# Interface mutations in a minibinder against a bacterial DinB family protein

The binder covered a surface of a bacterial DinB family protein that combines a hydrophobic, largely helical patch with a more polar region bordered by loops. The 67-residue binder consisted of two helices joined by a loop. All structures and binding outcomes described here were predicted by modelling, and none was measured.

Target sequence: MASVQRVGLDRLASQCKAIGQEVEQAFATMGLRALNTQPGPGRWSVAQCLDHLVVTDRGYLELGHRLARGETVHGFMGRLPLLPALFGGMLLASLTPTPARKYKAPASWQPSADELPVEIVPRFLEQQHHVLNMIHAAGRLDAERIIVSSPAAHWMCYSWADALRILVAHQRRHLNQALAVKAGLPGST

Starting binder sequence: MRKLSPEEKRKEMRRLLAKFLKKAEAFIPIKYGFFYDLTEEELKKIAELNEELEEIAKQMKAVAENN

Initially, the binder's helices lay against target Phe76, Met77, Leu83, Phe87, Met90, Leu91 and Trp155, while its loop ran along target Lys102 to Lys104. Each variant was built on the best design so far, called the working design, and compared with it. Mutations were always in the binder, and the contact partners named are always target residues.

## The connecting loop and its flanking helices

The first variant combined Phe35 to Leu with Glu42 to Ser. Phe35 had packed on target Tyr103 and formed a backbone hydrogen bond with Lys104, whereas Glu42 only grazed Tyr103. The pair likely made the binder neither tighter nor looser, and the starting design was retained. Leu35 packed on Arg173 and bonded to the Ala105 backbone, while Ser42 had no stable partner. Binder Phe34 took over the Tyr103 contact, which may have compensated for the missing ring.

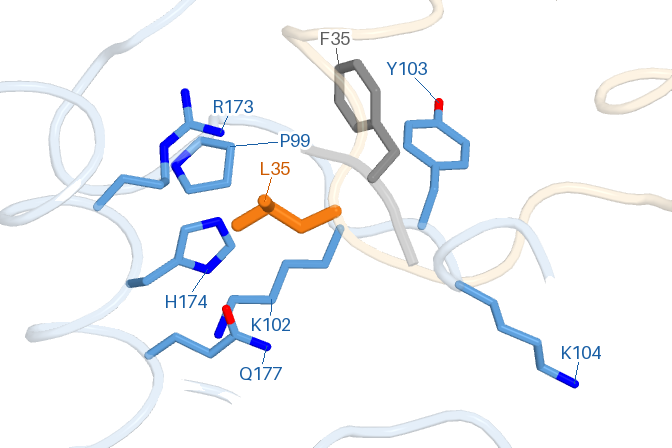
Phe35 to Leu near target Tyr103, Lys104 and Arg173, with the old side chain gray, the new one orange and target residues blue. In every panel, a dashed line is a polar contact in that particular model; only those that persist from model to model count as bonds in the text.

The next variant carried Phe35 to Asn, Tyr36 to Glu and Asp37 to Gln. Phe35 had rested on target Tyr103, Tyr36 had packed on Lys102, His174 and Gln177, and Asp37 had paired with the Lys102 backbone. Together, the mutations were predicted to help binding greatly, and this became the working design. Glu36 hydrogen-bonded to His52, His170 and His174. Asn35 packed on Pro99 and Gln177 and bonded to Arg173, while Gln37 packed on Trp44 and bonded to its backbone. A carboxylate can accept hydrogen bonds from clustered histidines, so Glu36 plausibly contributed, although no mutation was isolated.

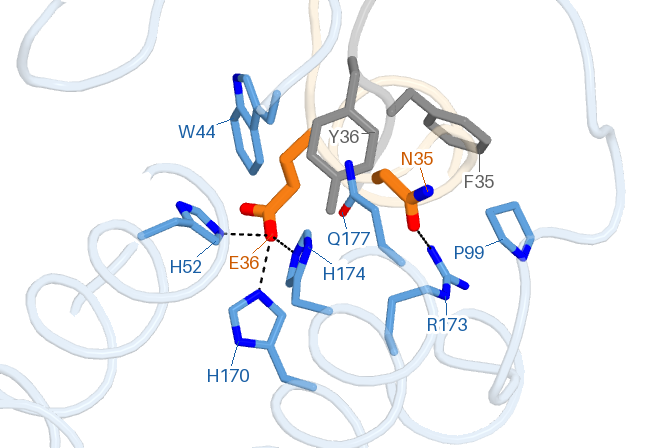
Tyr36 to Glu and Phe35 to Asn near target His52, His170, Arg173 and His174, with the old binder laid onto the new pose.

Gln37 to Trp was then paired with Thr39 to Trp. Gln37 had engaged target Trp44, and Thr39 had lightly touched Pro106 to Ser108. The predicted outcome was a large loss. Trp37 packed on Gly42 and Trp109 instead, and Trp39 made little contact. Binder Glu36 lost His52 and Asn35 lost Pro99, suggesting that the bulky rings unseated the loop.

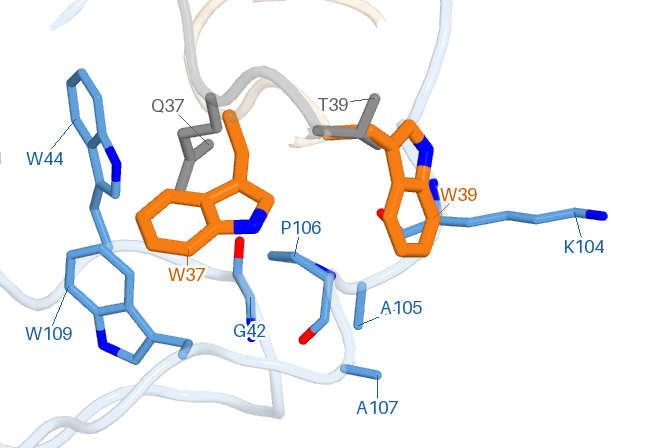
Gln37 to Trp and Thr39 to Trp near target Gly42, Trp44, Pro106 and Trp109.

Phe20 to Tyr and Glu36 to Ser altered a ring packed on target Met77, Phe87 and Trp155 and the side chain bonded to the histidines. This combination likely made the binder much looser. Tyr20 kept its packing, added Leu83 and bonded to the Trp155 backbone, but Ser36 only brushed Trp44 and Gln177. Serine was probably too short to reach the histidines, though a cost from Tyr20 could not be excluded.

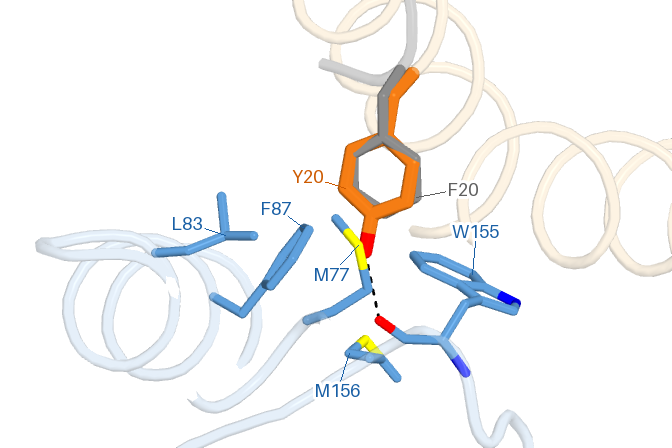
Phe20 to Tyr near target Met77, Leu83, Phe87 and Trp155.

Glu36 to Asp shortened the same histidine-bound side chain and came with Glu42 to Asn, at a position without stable contacts. The pair was predicted to hinder binding. Asp36 left the histidines for a salt bridge with target Arg43 and hydrogen bonds to Gln177 and the Trp44 backbone, which binder Gln37 released. Asn42 remained unengaged. Charge alone therefore seemed insufficient at position 36, where glutamate's extra methylene may have supplied the necessary reach.

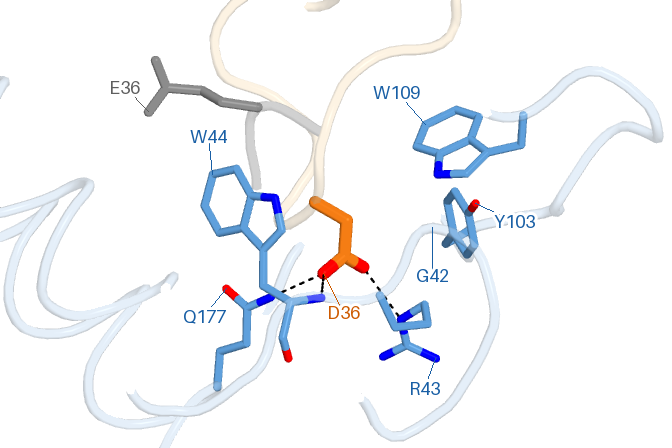
Glu36 to Asp near target Arg43, Trp44 and Gln177, with the old binder laid onto the new pose.

## The end of the first helix and the second helix

Ile28 to Ala and Lys31 to Gly trimmed the first helix, where Ile28 had packed on target Met90 and Met156 and Lys31 had grazed Ala152. The modelled result was a large loss. The binder moved, Ala28 met Tyr103, Gly31 made only marginal contact, and Glu36 lost His52. Removing a branched hydrophobic side chain may have loosened the helix from the methionines, and glycine may have destabilized the helix itself.

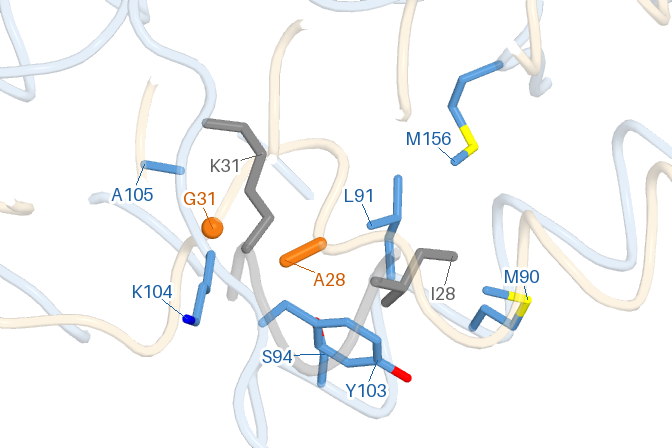
Ile28 to Ala and Lys31 to Gly near target Met90, Tyr103 and Met156.

Another variant combined Tyr32 to Trp, Gln37 to Ile and Glu54 to Arg. Tyr32 had packed on target Leu91 and Leu95, with its backbone bonded to Arg173. Gln37 had engaged Trp44, and Glu54 had rested on Trp155. These mutations likely made the binder far looser. In a shifted pose, Trp32 contacted Leu91 and Trp109, Ile37 contacted Gly42, and Arg54 scarcely reached Trp155. The larger ring may have fitted poorly, and isoleucine lacked glutamine's hydrogen-bonding amide.

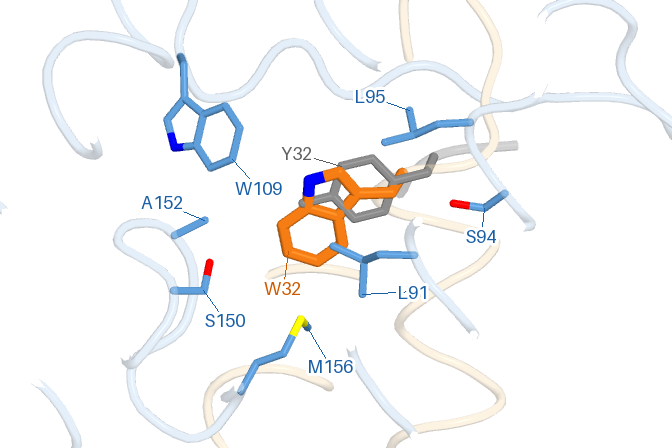
Tyr32 to Trp near target Leu91, Leu95 and Trp109.

Glu42 to Tyr and Glu54 to Gln replaced one glutamate without a stable partner and another lying on target Trp155. They were predicted to hinder binding severely. Tyr42 packed on Tyr103 and Gln54 stayed on Trp155, but the binder shifted and Glu36 lost all its histidine bonds. The new aromatic contact may have favored a placement that drew the loop away.

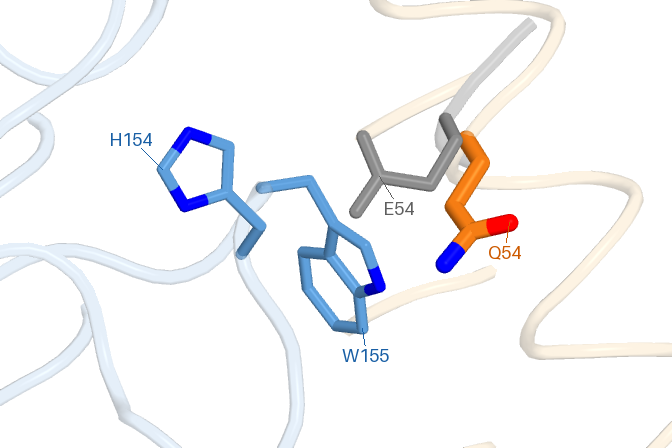
Glu54 to Gln beside target His154 and Trp155.

Ile28 to Lys was tested with Glu40 to Lys and Lys61 to His. Ile28 had contacted target Met90 and Met156, Glu40 had brushed Ser108, and Lys61 had packed on Phe76. The computed outcome was a large loss. His61 retained Phe76, but neither new lysine found a stable partner. The pose changed, and binder Ala24 left Phe87 and Trp155. A charge at position 28 was probably ill-suited to the methionine patch.

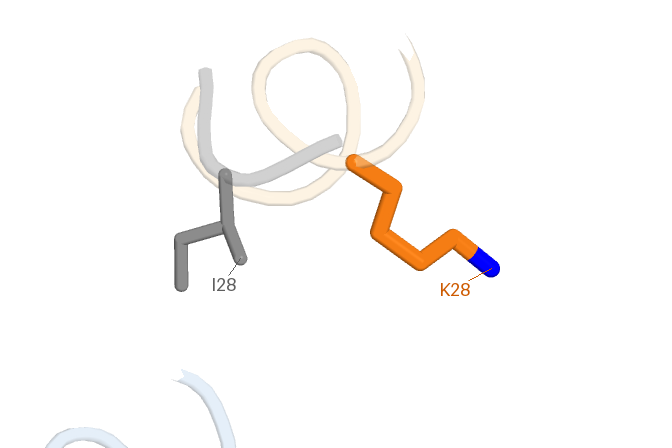
Ile28 to Lys, with the old binder laid onto the new pose and no target residue near enough to draw.

Tyr32 to Pro, Phe34 to Met and Glu65 to Met changed residues that had, respectively, packed on target Leu91 and Leu95, packed on Arg101, and formed a salt bridge with Arg79. The combination likely made the binder much looser. All the new side chains made only glancing contacts in a displaced pose. Proline may have distorted the end of the helix, while neutral Met65 could not sustain a salt bridge.

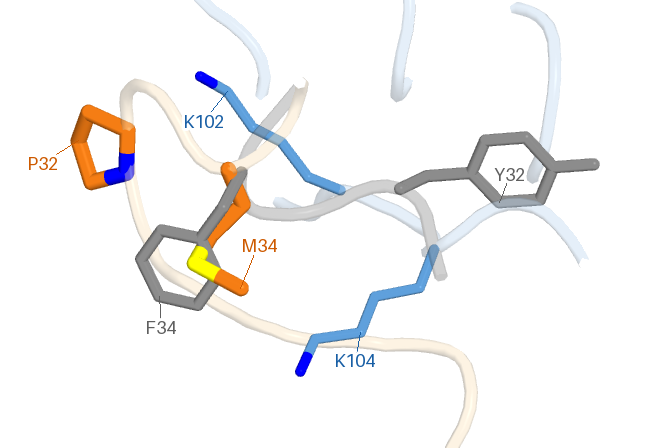
Tyr32 to Pro and Phe34 to Met near target Lys102 and Lys104, with the old binder laid onto the new pose.

Tyr32 to Glu came with Leu38 to Ile. Tyr32 had covered target Leu91 and Leu95, and Leu38 had skimmed Ala107 to Gln110. The pair was predicted to hinder binding strongly. Glu32 kept only Leu91, Ile38 packed on Lys104 and Gln110, and the binder shifted, separating Glu36 from His52. A carboxylate was probably a poor substitute for a ring against the leucines.

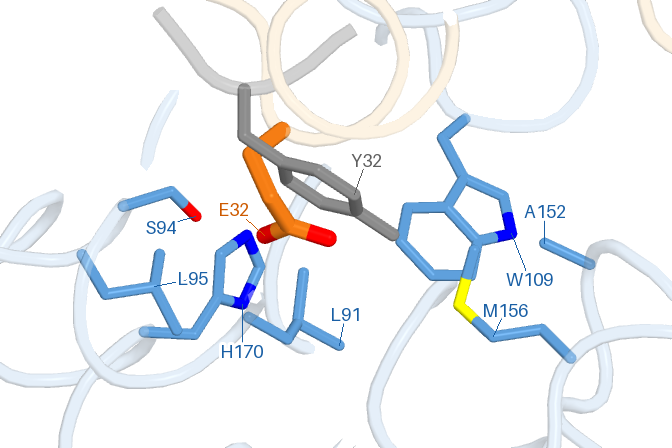
Tyr32 to Glu near target Leu91, Leu95 and Met156.

## The helix faces and the entry to the loop

Phe20 to Val and Phe34 to Thr removed rings that had packed, respectively, on target Met77, Phe87 and Trp155 and on Arg101. The predicted outcome was a gain, and the variant became the working design. Val20 retained Met77 and Phe87, and the Thr34 backbone bonded to Arg173. Binder Gly33 gained a backbone bond to Ser94, while Glu54 packed on His154 and bonded to the Trp155 backbone. The smaller side chains may have let the binder settle closer, although their contributions were not separated.

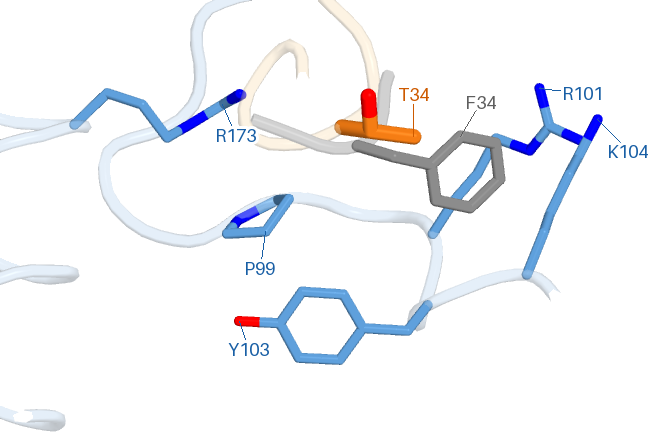
Phe34 to Thr near target Pro99, Arg101 and Arg173.

Asn35 to Ile was paired with Leu53 to Val. Asn35 had rested on target Pro99 and Gln177, and Leu53 on Trp155. The mutations likely made the binder far looser. Val53 kept Trp155, and Ile35 added packing on Arg173 and His174 and a backbone bond to Gln177. However, binder Gly33 and Thr34 lost their backbone bonds, and Glu36 lost His52 while gaining a salt bridge with Arg43. Isoleucine's branching next to the backbone may have disturbed the loop.

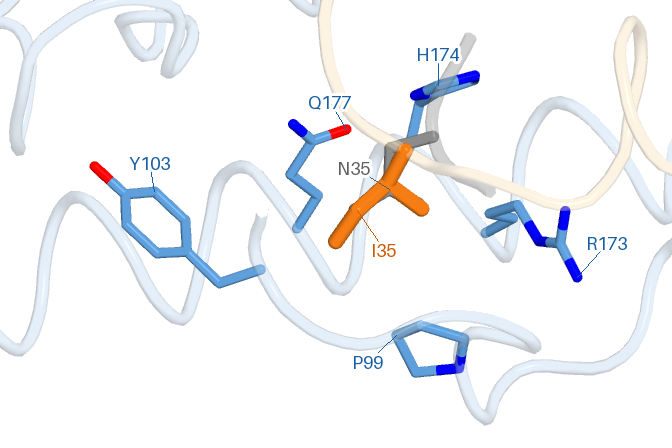
Asn35 to Ile near target Pro99, Arg173, His174 and Gln177.

Glu25 to Ala, Ala57 to Ser and Lys61 to Gln altered residues packed on target Met90, Met77 and Phe76, respectively. They were predicted to help binding and were carried into the working design. Ser57 and Gln61 kept the same partners, whereas Ala25 hardly reached Met90. The backbones of binder Pro29 and Ile30 gained bonds to Arg101, and Gly33 lost Ser94. Contacts at the mutated positions did not explain the improvement.

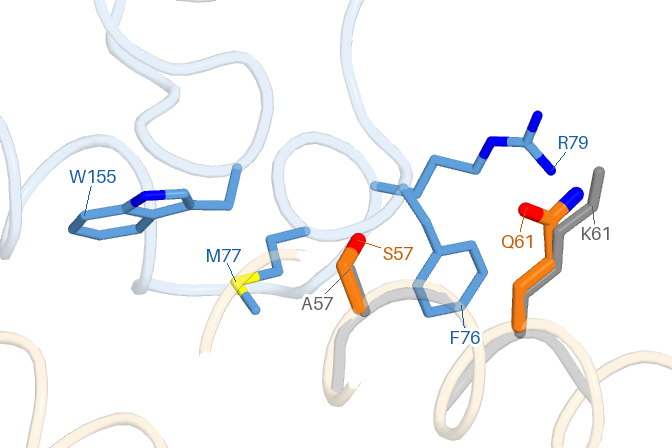
Ala57 to Ser and Lys61 to Gln near target Phe76 and Met77.

Tyr32 to Phe and Gln61 to Val changed the ring on target Leu91 and Leu95 and a side chain on Phe76. The modelled outcome was a loss, so the working design stood. Phe32 preserved tyrosine's contacts and added Met156, and Val61 stayed on Phe76. Elsewhere, binder Phe27 lost Met156, Pro29 lost Arg101 and Glu36 lost His174. Either the missing hydroxyl or valine's weak helix propensity may have been responsible.

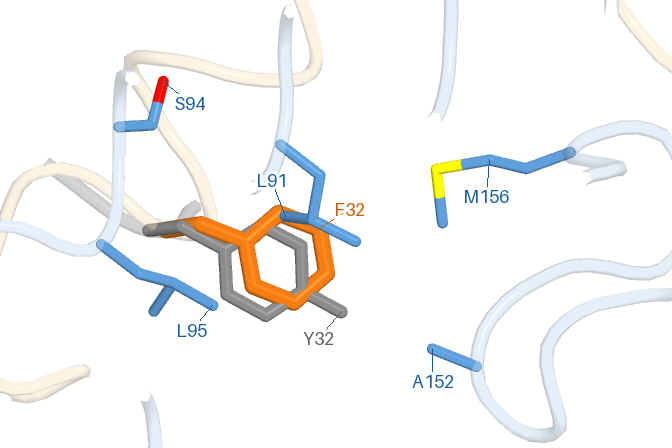
Tyr32 to Phe near target Leu91, Leu95 and Met156.

## The complete interface

The best design carried Phe20 to Val, Glu25 to Ala, Phe34 to Thr, Phe35 to Asn, Tyr36 to Glu, Asp37 to Gln, Ala57 to Ser and Lys61 to Gln. It was predicted to bind far better than the starting design, with a confidently modelled interface.

Final binder sequence: MRKLSPEEKRKEMRRLLAKVLKKAAAFIPIKYGTNEQLTEEELKKIAELNEELEEISKQMQAVAENN

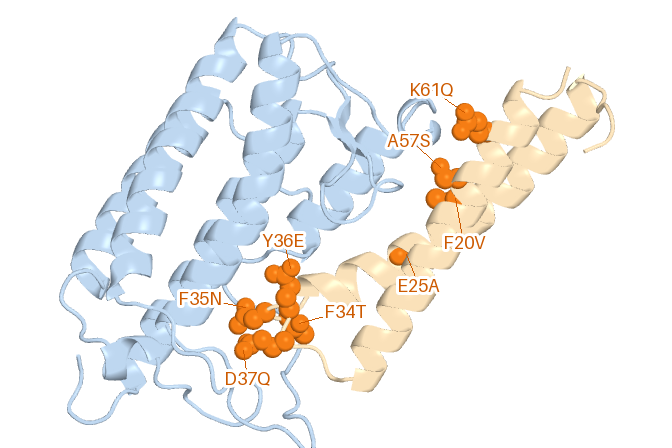
The final complex, with the target pale blue, the binder pale orange and side chains that differ from the start as orange spheres.

The predictions favored a polar binder loop, with glutamate at position 36 reaching target His52, His170 and His174. Beside it, they favored Thr34 near Arg101 and Arg173, Asn35 on Pro99 and Gln177, and Gln37 against Trp44. On the first helix, they favored compact hydrophobic residues at 20 and 24 against Phe87, isoleucine at 28 against Met90 and Met156, and tyrosine at 32 against Leu91 and Leu95. On the second, Leu53 and Glu54 covered target Trp155, while Ser57, Met60 and Gln61 covered Met77 and Phe76.

Because mutations were always tested in groups, these preferences remained inferences. The predictions argued against shortening Glu36, placing tryptophan or isoleucine at 37, shrinking or charging Ile28, and replacing Tyr32. They also disfavored new packing that came at the expense of the hydrogen bonds between Glu36 and the target's histidines.